# Substitutions in a minibinder against phenylpyruvate tautomerase PptA

An arginine that offers a partner both its charged side chain and its backbone marks one end of a largely helical site on phenylpyruvate tautomerase PptA from Actinomycetota. A 66-residue minibinder was modelled with three strands lying across this site.

Target sequence: MPKTLVEVRRSYAADSARQILDAVHEALVAAFRIPREDRGVRLIAHAPERFDPPDGLAPPESYTLVTIDCFAGRSLDAKRRLYAEIAVRLAVAGIPRGHVSVILREIPLENWGTTAGVPAADADLGFAVEV

Starting binder: REELSEEELFERYYEEFLDEFRENYDPDIDEYGFLLYRDGYVLVFFIEVNEDGSYDIDFNYFRDER

A model of the two together, with the target as the first chain:
């Protein structure tokens, strides 16, 4: 059920943008053991003057911010796997690990409105959250 | 559960990472990451290719607690 936003400072061709989104999605599959069909990734490209990179990053154009909203309850070990998987897979896509920031936001189930119009806390989940 | 030192893990798996790097080498990519799940560890290698063709290798590891 994770929902992921990838924010970048440059325009990417369609196949490069897909490669970036595939990298992040497959990292979630590998690290959090979600079903592969549970894909919730999107990419926003900002004009460079509207998205500050970290100080000292050179060259800054490939800076990539990955923000992941997920159910609370994942273990620290699962999060370590996720950060390593994202770093490795984005490097293959040409984005060095020094250019990648990852923010993981754990959402209590009561704060997650499902597509059925109820909180996830009231829903019967199809799988256990891995710890 | 087998406990291995950083040196033992590096020496045991270094050639496997080198083989992955050679198979996936693309001169337009400056940094390569390889990740393996072995012996109850997550093993992470990064290989950075310098302008002179030499490699800088960074190795990290942590327990794969499941």
């Amino acid at each position: 059920m994770p929902k992921t936003l990838v924010e970048v400072r440059r325009s990417y061709a369609a196949d490069s943008a897909r490669q970036i989104l595939d990298a992040v999605h497959e990292a979630l599959v590998a690290a959090f053991r979600i079903p592969r069909e549970d894909r919730g990734v999107r990419l926003i490209a900002h004009a460079p003057e509207r998205f500050d990179p970290p100080d000292g990053l050179a060259p800054p154009e490939s800076y990539t911010l990955v923000t992941i909203d997920c159910f609370a309850g994942r273990s620290l070990d699962a999060k370590r796997r996720l950060y390593a998987e994202i770093a490795v897979r984005l490097a293959v896509a040409g984005i060095p690990r020094g250019h990648v920031s990852v923010i993981l936001r754990e959402i209590p189930l009561e704060n997650w409105g499902t597509t059925a119009g109820v909180p996830a806390a009231d829903a019967d989940l199809g799988f256990a959250v891995e710890v | 559960r087998e406990e291995l030192s950083e040196e033992e893990l590096f020496e045991r798996y270094y050639e496997e990472f080198l083989d992955e790097f050679r198979e996936n080498y693309d001169p337009d990519i400056d940094e390569y990451g390889f990740l393996l799940y072995r012996d109850g560890y997550v093993l992470v290698f990064f290989i950075e290719v310098n302008e002179d063709g030499s490699y800088d290798i960074d190795f990290n590891y942590f327990r794969d607690e499941r």

In the starting complex, that arginine, target R97, paired with binder E31 and D58. Binder L35 and F46 covered the target's nonpolar A84, A87 and V88, while binder Y37, V42, F62 and D64 surrounded target R81.

All structures and binding effects were computed rather than measured. Each round altered the incumbent, the best design up to that point, and substitutions were carried forward only when the variant replaced it.

## Round 1: L35V, N60D and R66Q

Binder L35, on the first strand, lay against target A84, E85 and V88. N60 grazed target R97, and the terminal R66 sat against the like-charged target R33. With L35V, N60D and R66Q, the design was expected to be a stronger binder and became the incumbent.

V35 kept the leucine's partners, D60 made no steady contact, and Q66 only brushed the target. Binder V44 replaced F62 against target A84, and binder D64 gained a salt bridge to R33. Relief of charge repulsion may have helped, although no substitution was tested alone.

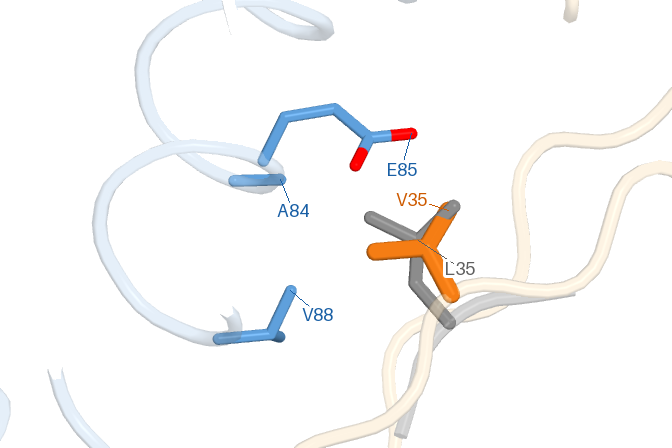
L35V beside target A84, E85 and V88, with the old side chain gray, the new one orange and target residues blue. The close-ups each come from a single predicted structure, whose polar contacts are dashed; the text counts only contacts that most of the models share.

## Round 2: Y37G and V42L

Y37G and V42L altered two binder residues resting on target R81, of which Y37 also hydrogen-bonded to target E85. By the model, the variant was far less likely to bind. It could not be placed reliably, perhaps because glycine left R81 uncovered or leucine crowded it.

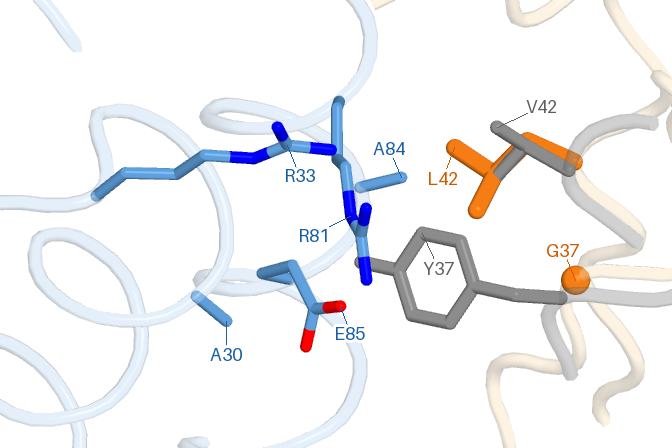
Y37G and V42L near target R81, A84 and E85.

## Round 3: E31H, F46L and D64N

Binder E31 held target R97 by a salt bridge and a backbone hydrogen bond, F46 covered target A87, V88 and R97, and D64 paired with target R33 and R81. A much weaker binder was expected from E31H, F46L and D64N. No dependable pose emerged, plausibly because negative charge was removed at both ends of the interface.

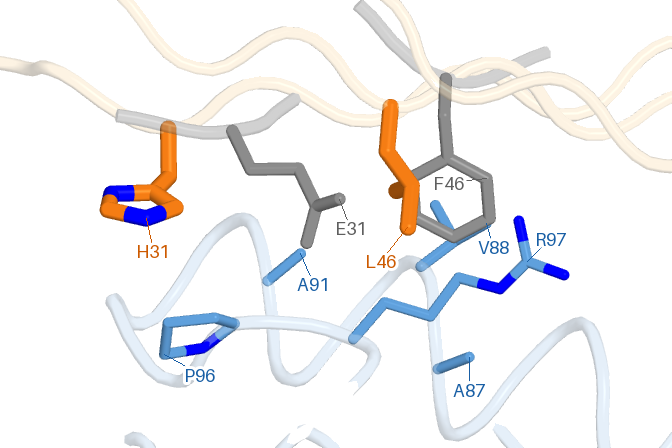
E31H and F46L with target A87, V88, P96 and R97.

## Round 4: F46L and E48Y

F46L again removed the second-strand ring from target A87, V88 and R97, while E48Y changed a residue without steady contact. Binding became far less likely in the model, and the pose was uncertain. The recurrence of F46L suggested that leucine could not stand in for the ring, though the tyrosine may also have interfered.

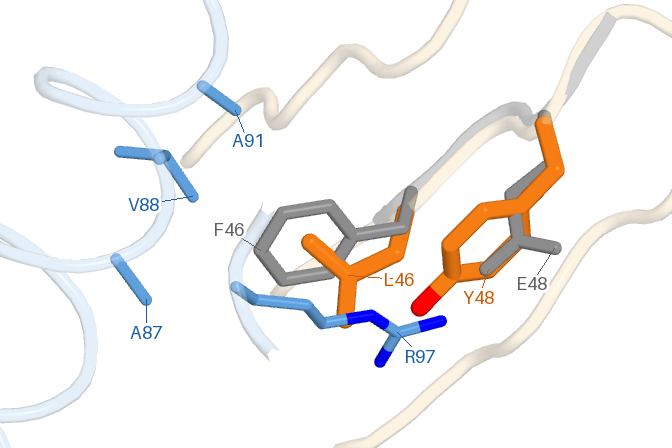
F46L and E48Y overlaid on the earlier pose, near target A87, V88 and R97.

## Round 5: F34L and R63E

F34L and R63E changed strand residues that only skimmed target V88 and D77, respectively. The model rated this variant more likely to bind, and both substitutions were carried forward.

The new side chains remained marginal, but binder I29, E31 and Y32 gained contacts with target G94, A91 and V92, respectively. The binder may have settled differently, since contacts at the substituted positions did not explain the gain.

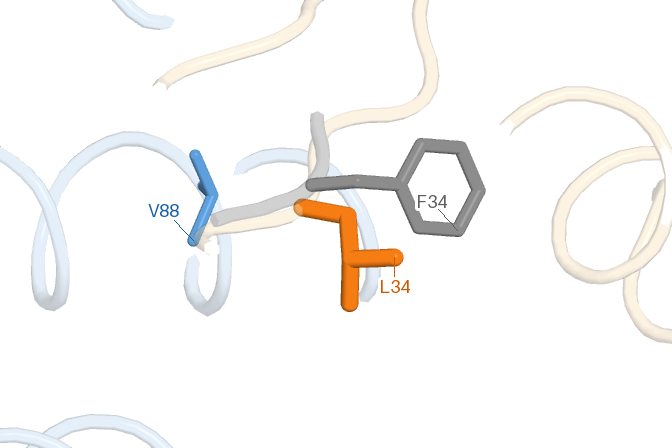
F34L beside target V88.

## Round 6: L34Y, Y37Q and F62I

Binder L34 brushed target V88, Y37 engaged target R81 and E85, and F62 leaned on target R80 and R81. The combination of L34Y, Y37Q and F62I was expected to bind far more weakly. Its placement was unresolved, possibly because both rings flanking R81 were gone.

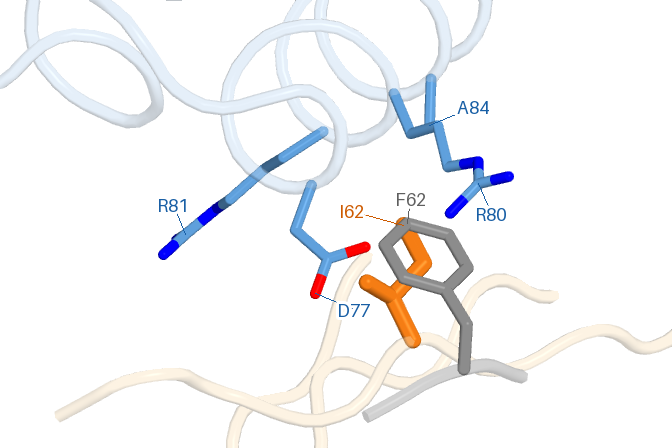
F62I among target D77, R80, R81 and A84.

## Round 7: Y37Q and D64P

Y37Q replaced the tyrosine at target R81 and E85, and D64P replaced the loop aspartate bridging target R33 and R81. The result was much less likely to bind, by the model.

Q37 hydrogen-bonded to R81 but no longer to E85, P64 rested on target D77, and binder E31 slipped off target P96. The new contacts apparently did not repay the lost ring packing and salt bridges.

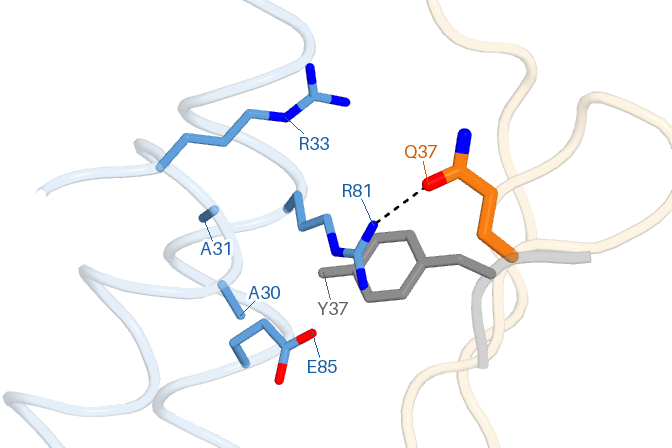
Y37Q near target R33, R81 and E85.

## Round 8: V35K, D58E and F62E

Binder V35 sat over target A84, E85 and V88, while on the third strand D58 paired with target R97 and F62 covered target R80 and R81. V35K, D58E and F62E sharply lowered the modelled likelihood of binding, leaving no trustworthy pose. Putting charges at two nonpolar packing positions was a likely cause.

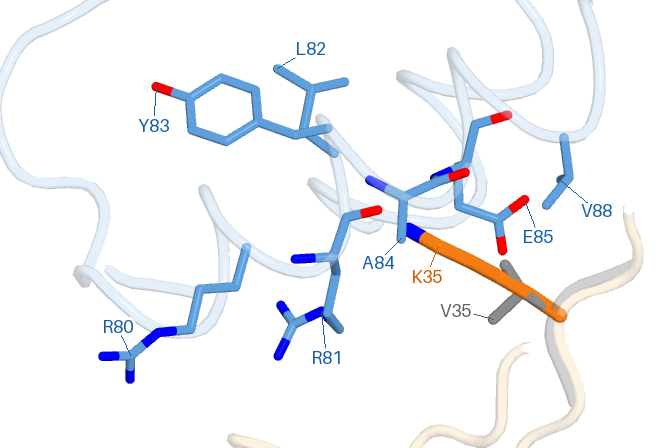
V35K overlaid on the earlier pose, facing target A84, E85 and V88.

## Round 9: G33M and E63N

G33M added a side chain where the first strand lightly met target V88 and V92, and E63N altered a residue grazing target D77. This design was expected to be a far weaker binder. The model found no convincing arrangement, perhaps because the glycine had allowed a close approach to the helix that methionine blocked.

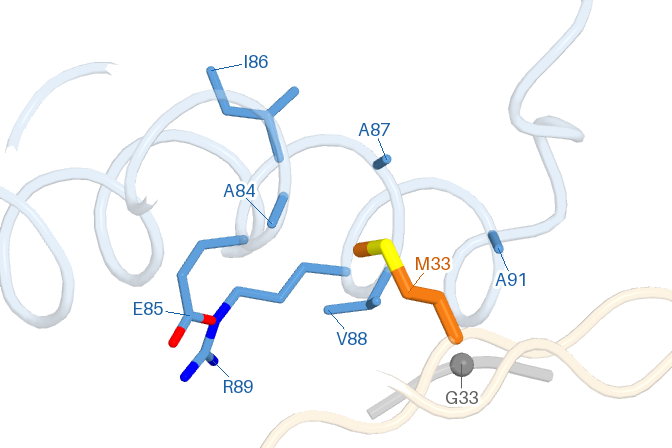
G33M overlaid on the earlier pose, by target A87, V88 and A91.

## Round 10: I29R, Y37Q and D64L

Binder I29 touched target G94, Y37 met target R81 and E85, and D64 paired with target R33 and R81. With I29R, Y37Q and D64L, the design was less likely to bind, by the model.

R29 hydrogen-bonded to the backbone of target V92 and contacted A93 and G94. Q37 bonded to R81 and L64 lay on target D77, but the salt bridges at position 64 vanished and binder V42 left R81. The loss was milder than in round 7, possibly owing to the contacts of R29 or to leucine being better tolerated than proline.

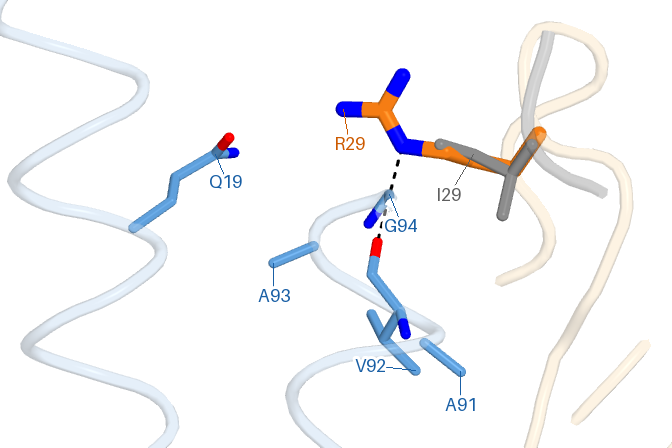
I29R alongside target V92, A93 and G94.

## Round 11: E31F and F46V

E31F replaced the glutamate holding target R97, and F46V shortened the side chain spanning target A87, V88 and R97. Much weaker binding was expected. No pose was reliable, consistent with R97 losing a charge partner and an aromatic neighbor at once.

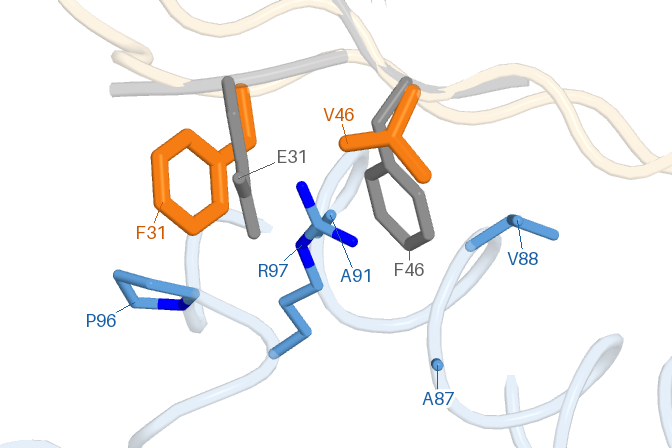
E31F and F46V overlaid on the earlier pose, with target V88, A91 and R97.

## Round 12: L34H, F45W and F46W

Binder L34 and F45 scarcely reached target V88, whereas F46 lay against target A87, V88 and R97. The model judged the L34H, F45W and F46W variant far less likely to bind.

H34 stayed peripheral and W45 had no steady contact. W46 kept the phenylalanine's partners and added target A91, while binder E31 lost A91 and P96. The larger ring may have crowded E31, although the other substitutions could have disturbed the sheet.

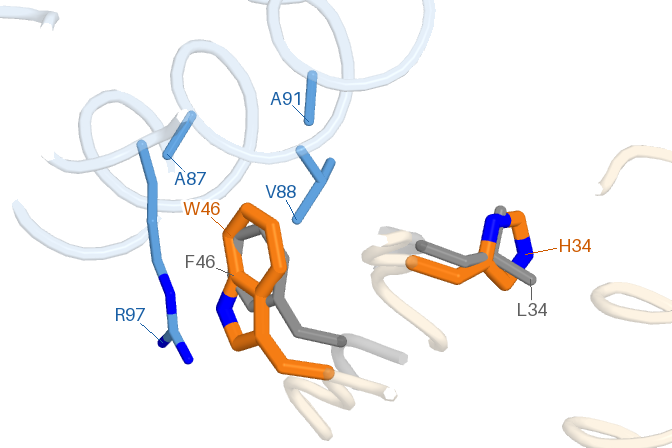
F46W and L34H near target A87, V88, A91 and R97.

## Round 13: Y37D and Q66M

Y37D exchanged the tyrosine at target R81 and E85 for a short acid, and Q66M changed a terminus that brushed target R33 and V131. The variant was expected to be a weaker binder.

D37 formed a salt bridge with R81, but binder D64 lost its own, and M66 remained marginal. One ion pair seemingly just replaced another, at the cost of the tyrosine's contacts.

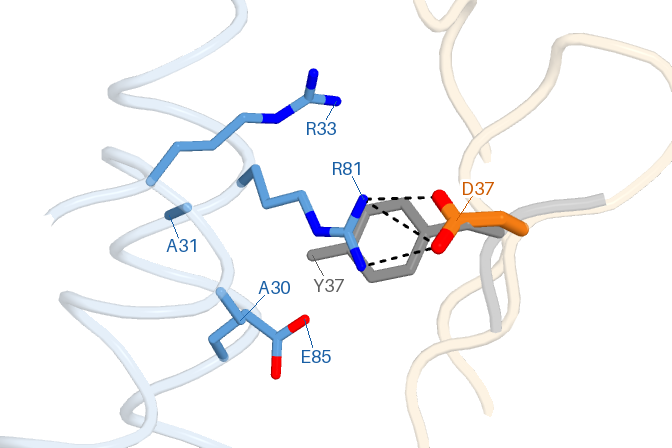
Y37D beside target R33, R81 and E85.

## Round 14: E31V and E65H

Binder E31 touched target A91 and P96 and bonded to R97. E65 sat against the like-charged target D77 and made a backbone hydrogen bond to target R81. E31V with E65H made binding less likely, by the model.

H65 formed a backbone hydrogen bond with D77, but V31 retained only A91, and binder I29, V44 and F46 lost target G94, A84 and A87, respectively. Releasing R97 probably outweighed any relief of repulsion at D77.

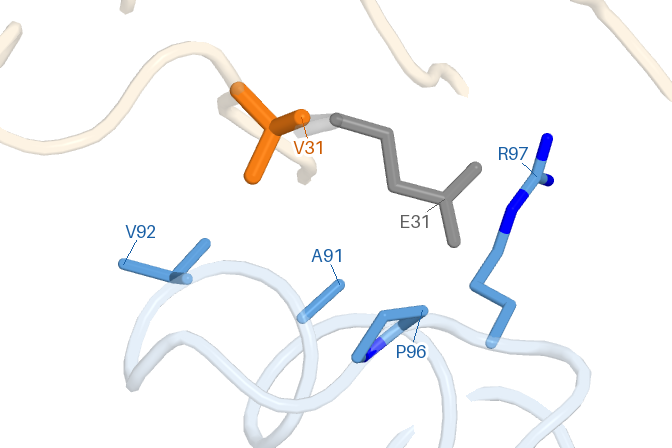
E31V with target A91, P96 and R97.

## Round 15: Y37E and F62E

Y37E and F62E put acids in place of the rings that met target R81 and E85, and R80 and R81, respectively. A far weaker binder was expected, and its position was left undetermined. Opposite charge was apparently no substitute for aromatic packing on these arginines, perhaps because target D77 and E85 lay nearby.

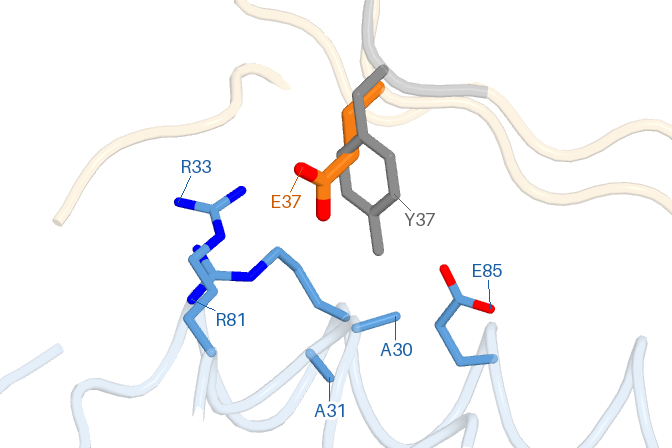
Y37E overlaid on the earlier pose, near target R81 and E85.

## Round 16: V35F and Y37F

V35F enlarged the residue over target A84, E85 and V88, while Y37F removed the hydroxyl from the tyrosine bonded to E85. The modelled chance of binding fell steeply, with no credible pose. Crowding at position 35, loss of the hydrogen bond, or both could have been responsible.

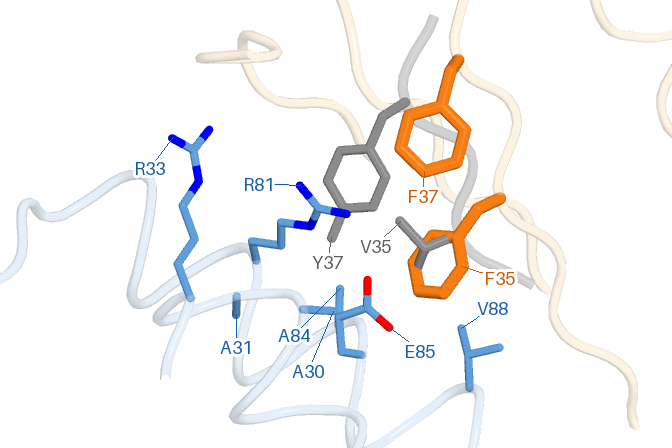
V35F and Y37F along target R81, A84, E85 and V88.

## Round 17: G33E and Y37R

Binder G33 skimmed target V88 and V92, and Y37 engaged target R81 and E85. After G33E and Y37R, the design was expected to bind much more weakly and could not be confidently positioned. An acid facing nonpolar residues and an arginine beside R81 were both plausible liabilities.

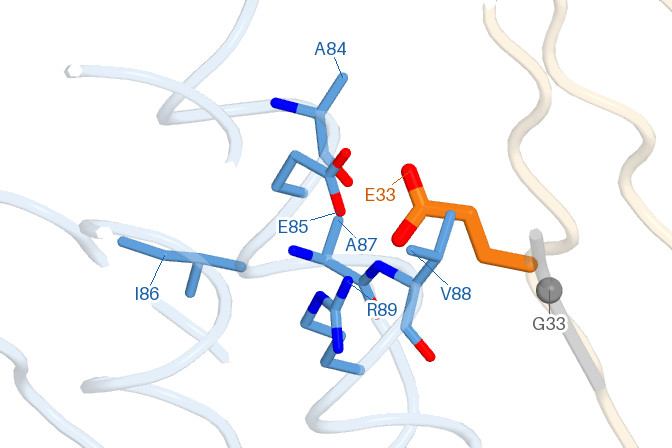
G33E overlaid on the earlier pose, by target A84, E85 and V88.

## Round 18: E31W, G33V and V44L

E31W, G33V and V44L enlarged the glutamate at target R97, the glycine near target V88 and V92, and the valine on target A84. By the model, this variant was far less likely to bind.

The binder adopted a different pose, with W31 on target R80, V33 on A84 and L44 on V88. Added bulk and the lost glutamate presumably made the original fit unfavorable.

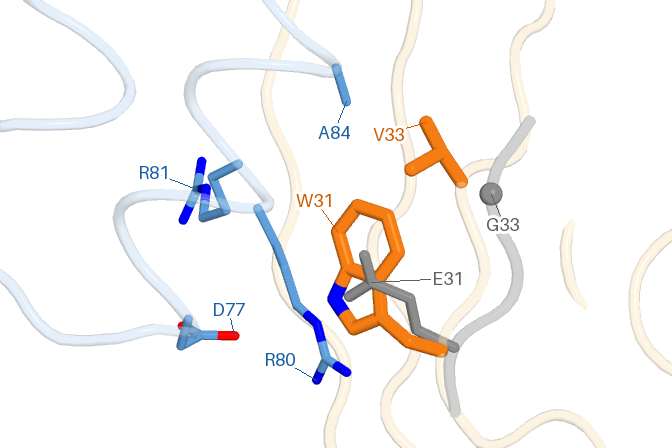
E31W and G33V near target R80, R81 and A84, with the old binder overlaid on the new pose.

## Round 19: I29F and E48D

I29F changed the loop residue on target G94, and E48D shortened a second-strand acid that lacked a steady partner. The design was expected to be a stronger binder and became the incumbent.

F29 covered target A93 as well as G94, and D48 formed a salt bridge with target R97. Broader loop packing, the added ion pair, or both may have produced the gain.

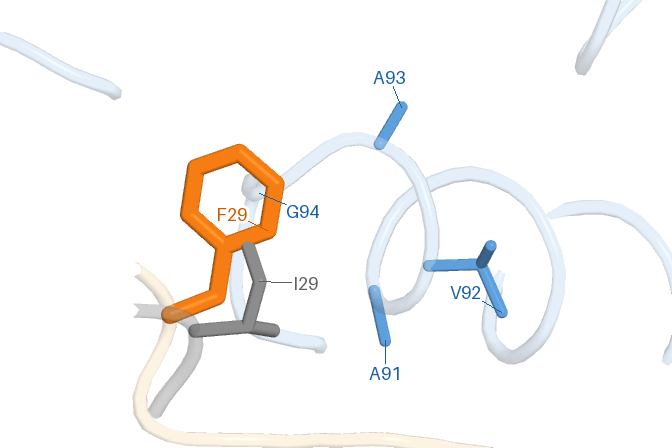
I29F against target A93 and G94.

## The resulting design

The best design overall carried I29F, F34L, L35V, E48D, N60D, R63E and R66Q. It was expected to be a far stronger binder than the starting design, and its interface was predicted with confidence.

Final binder: REELSEEELFERYYEEFLDEFRENYDPDFDEYGLVLYRDGYVLVFFIDVNEDGSYDIDFDYFEDEQ

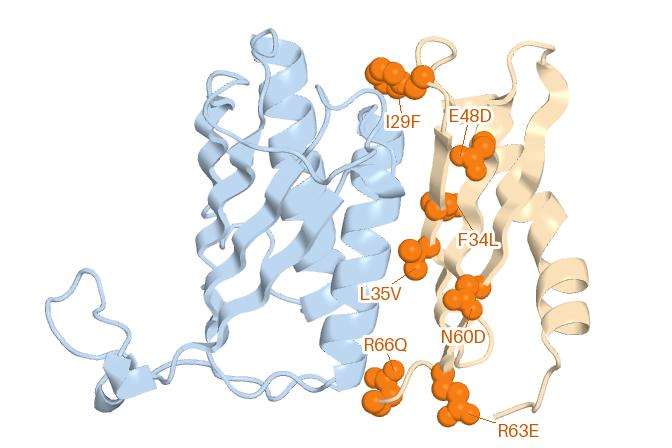
The final complex, with the target pale blue, the binder pale orange and side chains that differ from the start as orange spheres.

## What the target wanted from a binder

Because substitutions always came in groups, preferences at single positions remained inferences. Around target R97, the predictions favored acids at binder positions 31, 48 and 58, with E31 also reaching the target backbone. Beside them, F29 and Y32 supplied aromatic cover for target V92, A93 and G94.

Over target A84, A87 and V88, the predictions favored a close nonpolar fit, with glycine at binder position 33, valines at 35 and 44, and phenylalanine at 46. Around target R81, they favored the binder's Y37 and F62 rings, supported by V42, with Y37 hydrogen-bonded to target E85 and D64 pairing with target R33 and R81.

The predictions argued against a side chain at binder position 33, a ring or charge at 35, resizing F46, or giving up E31 or D64. They also disfavored trading Y37 or F62 for acids, even beside arginines, and possibly a positive terminal side chain next to target R33.